Shaping a minibinder for bacterial ribosomal protein uS17

The target is uS17, a protein of the bacterial small ribosomal subunit: MLTATSGNENATTAPTGDAEYKSHKRILLGKVSSNKADKTIIVSVVRQIIHPLYKKYYKRTNRFMAHDPENTCRPGDIVKIKECRPLSAKKRWTLIEIVERAK

The starting design is a minibinder of 73 residues in three helices: QSFEEALADFAKNLRKEWIKMSRRELEIQLRINRFQREEYRKHAKDEEERKRQDMIYNVQISVLEKILEEKFN

A model of the two together, with the target as the first chain:
Amino acid sequence: MLTATSGNENATTAPTGDAEYKSHKRILLGKVSSNKADKTIIVSVVRQIIHPLYKKYYKRTNRFMAHDPENTCRPGDIVKIKECRPLSAKKRWTLIEIVERAK
Amino acid sequence: QSFEEALADFAKNLRKEWIKMSRRELEIQLRINRFQREEYRKHAKDEEERKRQDMIYNVQISVLEKILEEKFN
């Protein structure tokens, strides 16, 4: 049975104990799936996995809540979001770039 | 069935889905896959899992490049 991962931030953390610099924050590239909340977008990031035991392909979709302070994004836009300090319980990302506008 | 055979089946199934996409959609997907591969390389904790996922990204990128070359160039 595959374990479904919710749309939260996966717990891939920066290495501990070493000197840390700004680029430790993760950047993700995904598609805006929602802009319904003010200054907030939901970004869907899809990746493909082959299960090592069953040798079956499956998709994993993670959804991330990101800050869009000027409400610039629309559903379908391809965007880069960067990990930031929590802005709310679930908003831990901020928009840094709109890579491609939806047509 | 070996991991290599699973990658081959994966590539076949991806091609079936992705051949239907427009040039723009394929280029966007290629850009996404290349970016995700680099981000995964930077942040992967387990070397063996990193190598496996890297191969999965490489197969996806190869399929996309082949489709773009065959259909639009």

The site lies mostly on strands of the target. The binder's first and third helices meet target Gln48, Ile50, Pro52, Lys55 and Tyr57. Its second helix crosses a hydrophobic patch of target Ile27, Leu28, Leu29 and Ile78, bordered by the charged Arg26, Lys80, Glu100 and Lys103. All structures and binding outcomes here are computed rather than measured.

Each mutant is made from, and compared with, the best design so far, called the working design. Every swap is in the binder.

The first mutant changes phenylalanine 35 to asparagine and is predicted to impair binding. From the second helix, the ring lies against target Ile27, Leu28, Leu29 and Lys80, whereas asparagine reaches only Leu29. Reduced cover of this patch probably explains the cost in this setting, and the starting design stays.

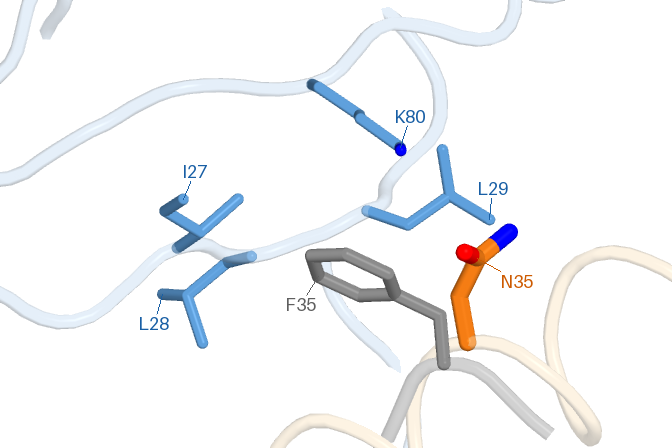
Phenylalanine 35 to asparagine, with the old side chain in gray, the new one in orange, and target Ile27, Leu28, Leu29 and Lys80 in blue. Throughout, dashed lines are the polar contacts of just the one model drawn; some don't hold up in repeat predictions, and the text doesn't count them.

Swapping glutamate 39 to aspartate is expected to enhance affinity greatly. One turn further along the second helix, glutamate rests against target Ile27, while aspartate forms a salt bridge with target Arg26. The charge is the same, so the shorter side chain seems to place it better. This mutant becomes the working design.

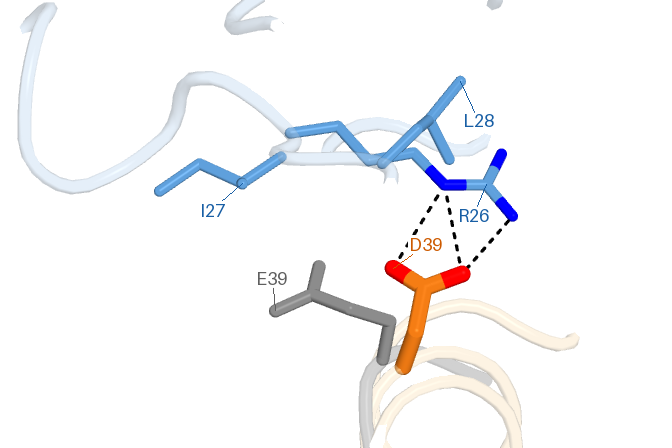
Glutamate 39 to aspartate, beside target Arg26, Ile27 and Leu28.

In the third helix, arginine 52 to methionine, glutamine 53 to methionine and tyrosine 57 to arginine are together predicted to be strongly deleterious. Binder Met52 settles against target Pro52, and binder Arg57 hydrogen-bonds to the backbone of target Gln48. However, binder Gln53's hydrogen bonds to that backbone and to target Arg47 disappear, and methionine cannot replace them. Binder Phe3 and Ile56 also lose packing. These losses may outweigh the gains, and none of the swaps is kept.

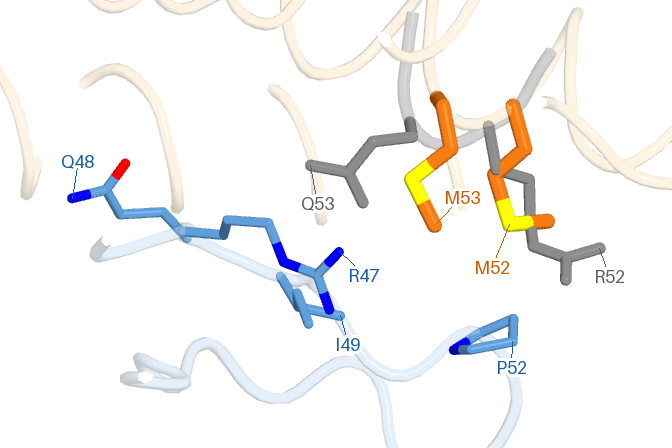
Glutamine 53 to methionine and arginine 52 to methionine, with target Arg47, Gln48, Ile49 and Pro52.

The next mutant combines phenylalanine 10 to tryptophan, phenylalanine 35 to leucine and isoleucine 56 to valine, and is expected to reduce affinity sharply. Tryptophan keeps target Gln48 and Tyr57 but loses Ile50. Leucine retains only target Leu29, and valine only target Ile50. Thinner packing at these positions, one in each helix, is a plausible cause despite some new contacts elsewhere. The working design is unchanged.

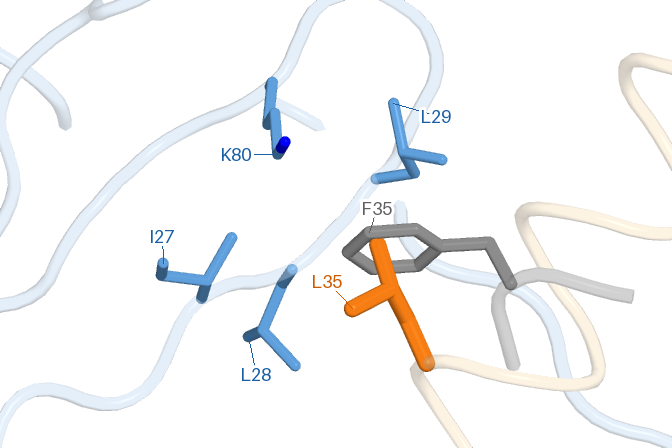
Phenylalanine 35 to leucine, with target Ile27, Leu28, Leu29 and Lys80.

Phenylalanine 35 to asparagine, now made alongside binder Asp39, is predicted to be neutral. The ring's broad packing is lost again, but this time the amide hydrogen-bonds to the backbone of target Ile27 and Leu29, and binder Asp39 gains contact with target Leu28. These additions may compensate, which suggests that a swap's cost depends on its neighbors. The working design keeps Phe35.

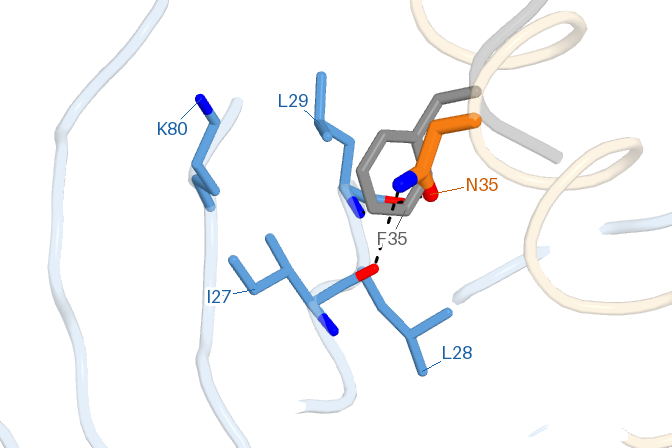
Phenylalanine 35 to asparagine, facing target Ile27, Leu28, Leu29 and Lys80.

Together, aspartate 9 to glutamate, asparagine 13 to aspartate and glutamine 36 to arginine are predicted to impair binding severely. Binder position 9 loses a marginal contact with target Tyr57, while position 13 keeps its hold on that ring. Arginine gives up glutamine's hydrogen bond to the backbone of target Val46 and lies against target Val45, close to Arg26. Repulsion between the arginines may contribute, although it is not tested alone. The mutant is set aside.

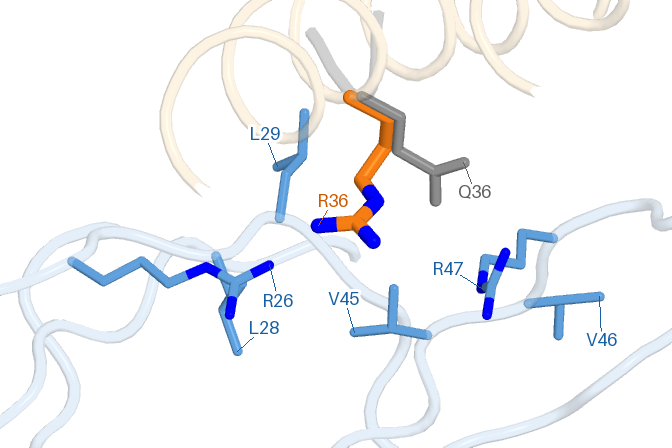
Glutamine 36 to arginine, among target Arg26, Leu28, Leu29, Val45, Val46 and Arg47.

Changing asparagine 13 to proline is predicted to be deleterious. Asparagine touches and hydrogen-bonds to target Tyr57, and proline does neither. Binder Phe3 also leaves target Ile50 and Lys55, and binder Gln53 loses its bond to target Arg47. Proline lacks the backbone hydrogen that a helix needs, so it may distort the first helix. It is not kept.

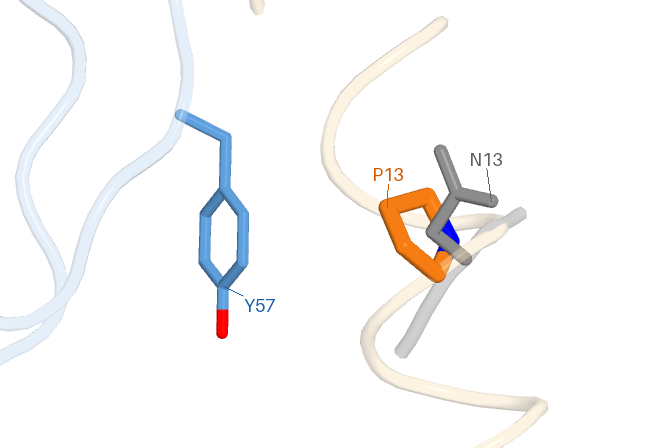
Asparagine 13 to proline, beside target Tyr57.

At the binder's amino terminus, glutamine 1 to proline is expected to leave affinity about the same. Glutamine only grazes target Lys55, while proline rests against it. This position lies outside the helix, where proline is easier to accommodate, but the added contact seems to be worth little. The working design retains glutamine.

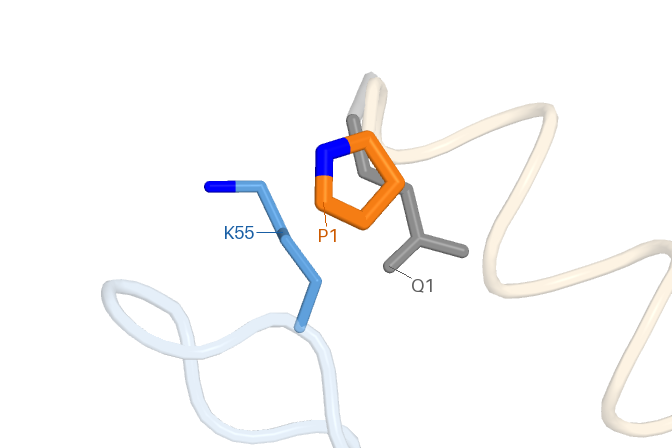
Glutamine 1 to proline, beside target Lys55.

The swap of asparagine 13 to alanine is predicted to be neutral. Alanine still touches target Tyr57 but cannot hydrogen-bond to it. That bond therefore appears dispensable, and proline's cost more likely comes from disturbed helix geometry or packing. Asparagine stays.

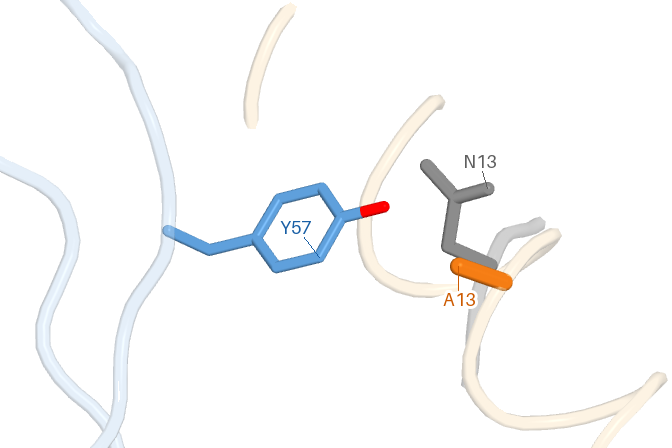
Asparagine 13 to alanine, next to target Tyr57.

A mutant carrying isoleucine 28 to arginine, isoleucine 32 to methionine and arginine 52 to isoleucine is expected to reduce affinity. Binder Arg28 keeps contact with target Ile78 and forms a salt bridge with target Glu100, but approaches the positive charge of target Lys31. Methionine adds target Gly30 to the existing Leu29 contact, and binder position 52 loses its faint touch on target Pro52. Repulsion may offset the gains, though the contacts do not settle the cause. These swaps are dropped.

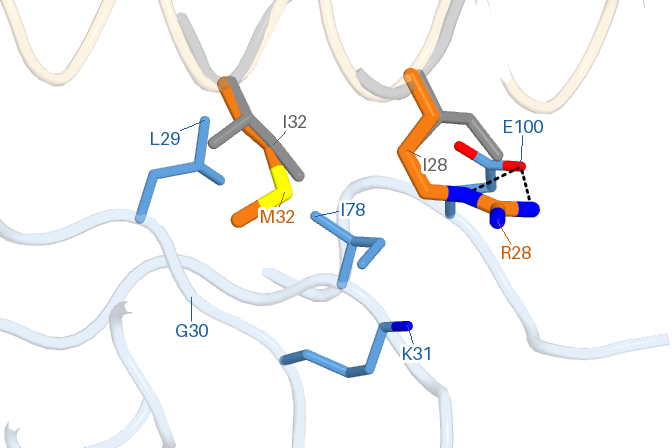
Isoleucine 28 to arginine and isoleucine 32 to methionine, with target Leu29, Gly30, Lys31, Ile78 and Glu100.

Combining leucine 7 to threonine, asparagine 33 to glutamine and histidine 43 to tyrosine is predicted to improve binding. Leucine lies against target Ile50, whereas threonine, with its hydroxyl group, both touches and hydrogen-bonds to target Tyr57. Binder position 33 has no lasting contact in either form, and binder Tyr43 rests on target Arg26 as histidine does, offering a larger ring.

The surrounding contacts also rearrange. Target Ile50 loses binder Phe10 and gains binder Arg52, while target Tyr57 loses binder Asn13 and gains binder Ile56. No one swap can take the credit, and all three enter the working design.

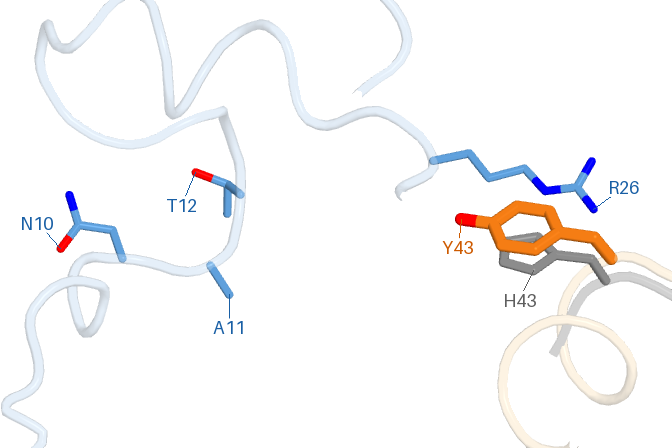
Histidine 43 to tyrosine, with target Arg26, Asn10, Ala11 and Thr12.

Glutamine 1 to proline, alanine 6 to glycine and phenylalanine 10 to methionine are jointly predicted to impair binding. Proline again meets target Lys55, and methionine keeps the ring's partners, target Gln48 and Tyr57. Glycine, however, only brushes target Ile50 and Lys55, where alanine sits firmly against the lysine. Binder Thr7 also trades target Tyr57 for Ile50. The first helix may be seated less well, and the mutant is not carried forward.

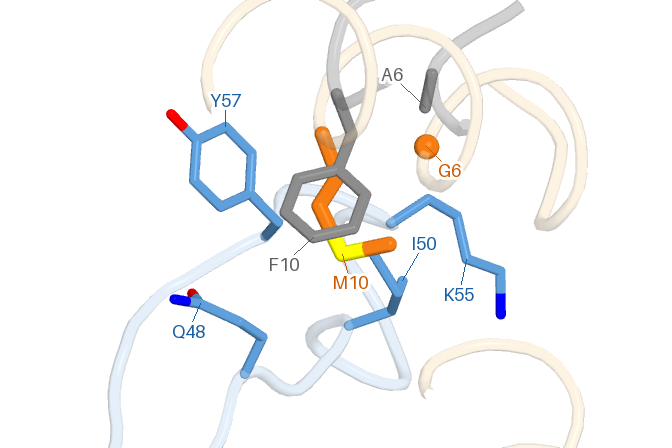
Phenylalanine 10 to methionine and alanine 6 to glycine, with target Gln48, Ile50, Lys55 and Tyr57.

With glutamate 65 to glutamine, affinity is expected to stay essentially unchanged. Neither side chain makes a lasting target contact from this part of the third helix, which probably explains why removing the charge matters little. Glutamate is retained.

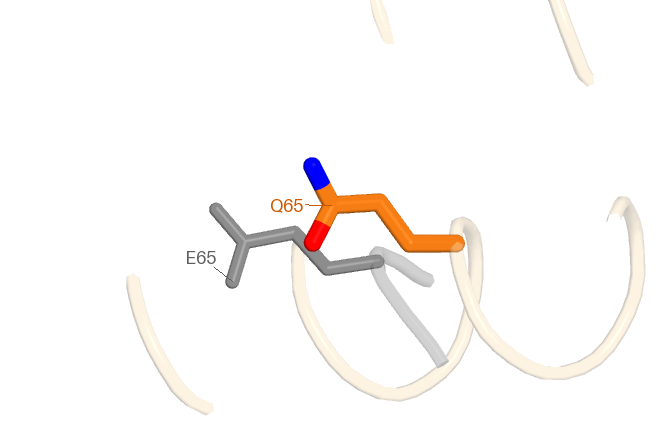
Glutamate 65 to glutamine, with no target residue near enough to be drawn.

On its own, alanine 6 to glycine is predicted to be deleterious. Removing the methyl group ends its packing against target Lys55 and leaves only a glancing contact with target Tyr57. Binder Phe3 and Thr7 lose packing too, although new contacts appear elsewhere. Glycine's flexibility may loosen the helix, and this swap could account for the cost of the earlier combination containing it. Alanine stays.

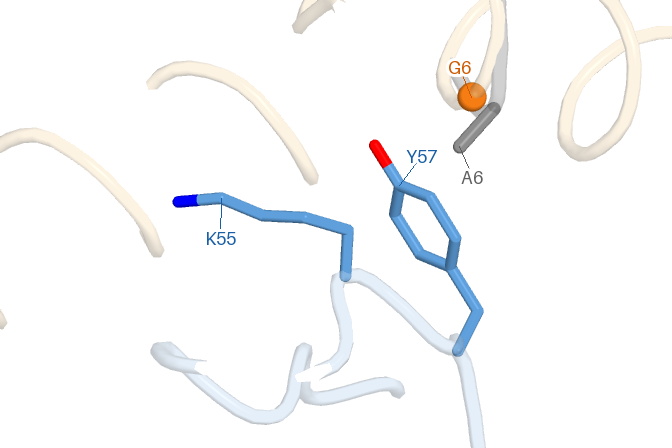
Alanine 6 to glycine, near target Lys55 and Tyr57.

The combination of glutamate 25 to arginine, aspartate 39 to tryptophan and isoleucine 56 to tyrosine is expected to reduce affinity greatly. The mutant cannot be placed reliably on the target, so its contacts are unknown. In the working design, Glu25 and Asp39 form salt bridges with target Lys103 and Arg26 respectively, and binder Ile56 fits against target Gln48, Ile49, Ile50 and Tyr57. Lost charge pairing and crowding are plausible but uncertain explanations. The working design stands.

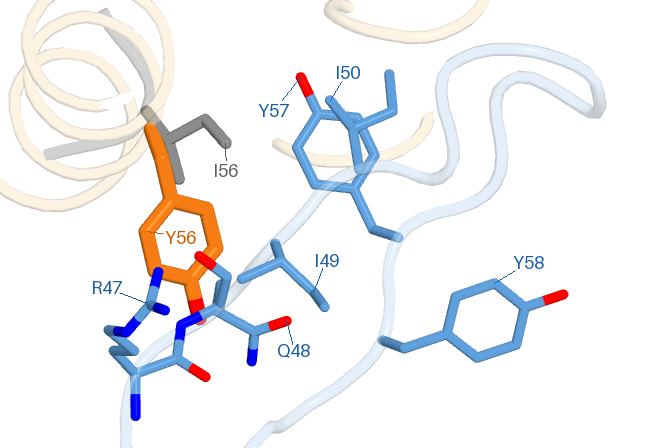
Isoleucine 56 to tyrosine, with the mutant laid onto the working design's pose beside target Arg47, Gln48, Ile49, Ile50, Tyr57 and Tyr58.

Shortening glutamine 60 to asparagine is predicted to impair binding markedly. Glutamine lies against target Gln48 from the third helix, while asparagine hydrogen-bonds to it. Other contacts appear, but binder Tyr40 and Gln53 lose interactions with target Arg47, and binder Ile32 leaves target Ile78. The shorter amide may form its bond at the expense of the wider fit, and it is not adopted.

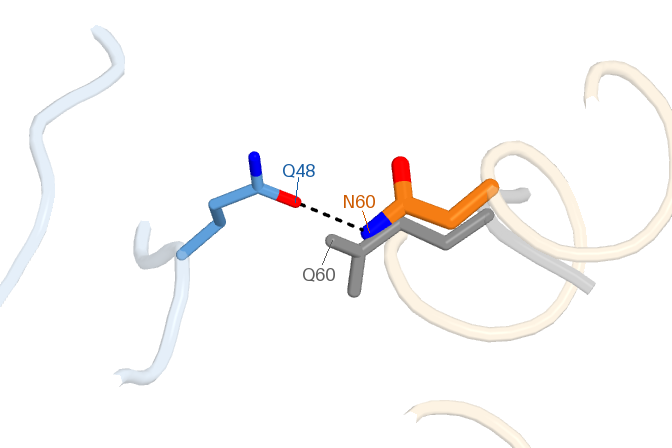
Glutamine 60 to asparagine, beside target Gln48.

The best design overall carries leucine 7 to threonine, asparagine 33 to glutamine, glutamate 39 to aspartate and histidine 43 to tyrosine. Its interface is modelled with confidence, and it is predicted to bind far better than the starting design.

Its sequence is: QSFEEATADFAKNLRKEWIKMSRRELEIQLRIQRFQREDYRKYAKDEEERKRQDMIYNVQISVLEKILEEKFN

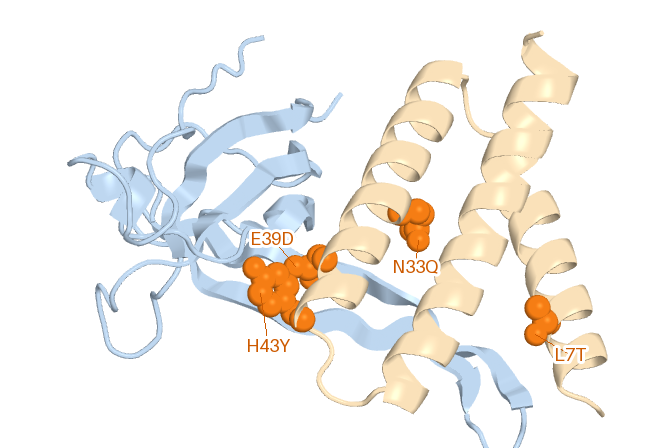
The whole final complex, with the target in pale blue, the binder in pale orange and the side chains that differ from the start as orange spheres.

Against uS17, the predictions favor a binder that covers the hydrophobic strands and matches the charges at their edges. The clearest preference is for a short acidic side chain at binder position 39, opposite target Arg26. On the same helix, binder Ile32 and Phe35 cover the patch around target Leu29, although a backbone-bonding asparagine can stand in for Phe35 when Asp39 is present. Binder Gln36 bonds to the target backbone, and binder Arg24 and Glu25 pair with target Glu100 and Lys103.

Around target Arg47 to Tyr57, the predictions favor alanine over glycine at binder position 6 and the full reach of glutamine at 60. The favored binder also has hydrophobic Phe3, Phe10 and Ile56 and a hydrogen-bonding Gln53 here, though none is tested alone. Its Thr7, Gln33 and Tyr43 are supported only as a group, while positions 1 and 65 tolerate the swaps tried and position 13 accepts alanine. The predictions argue against glycine or proline within the first helix and, less directly, against trimming several packing residues at once or placing positive charge near target Arg26, Lys31 or Lys103.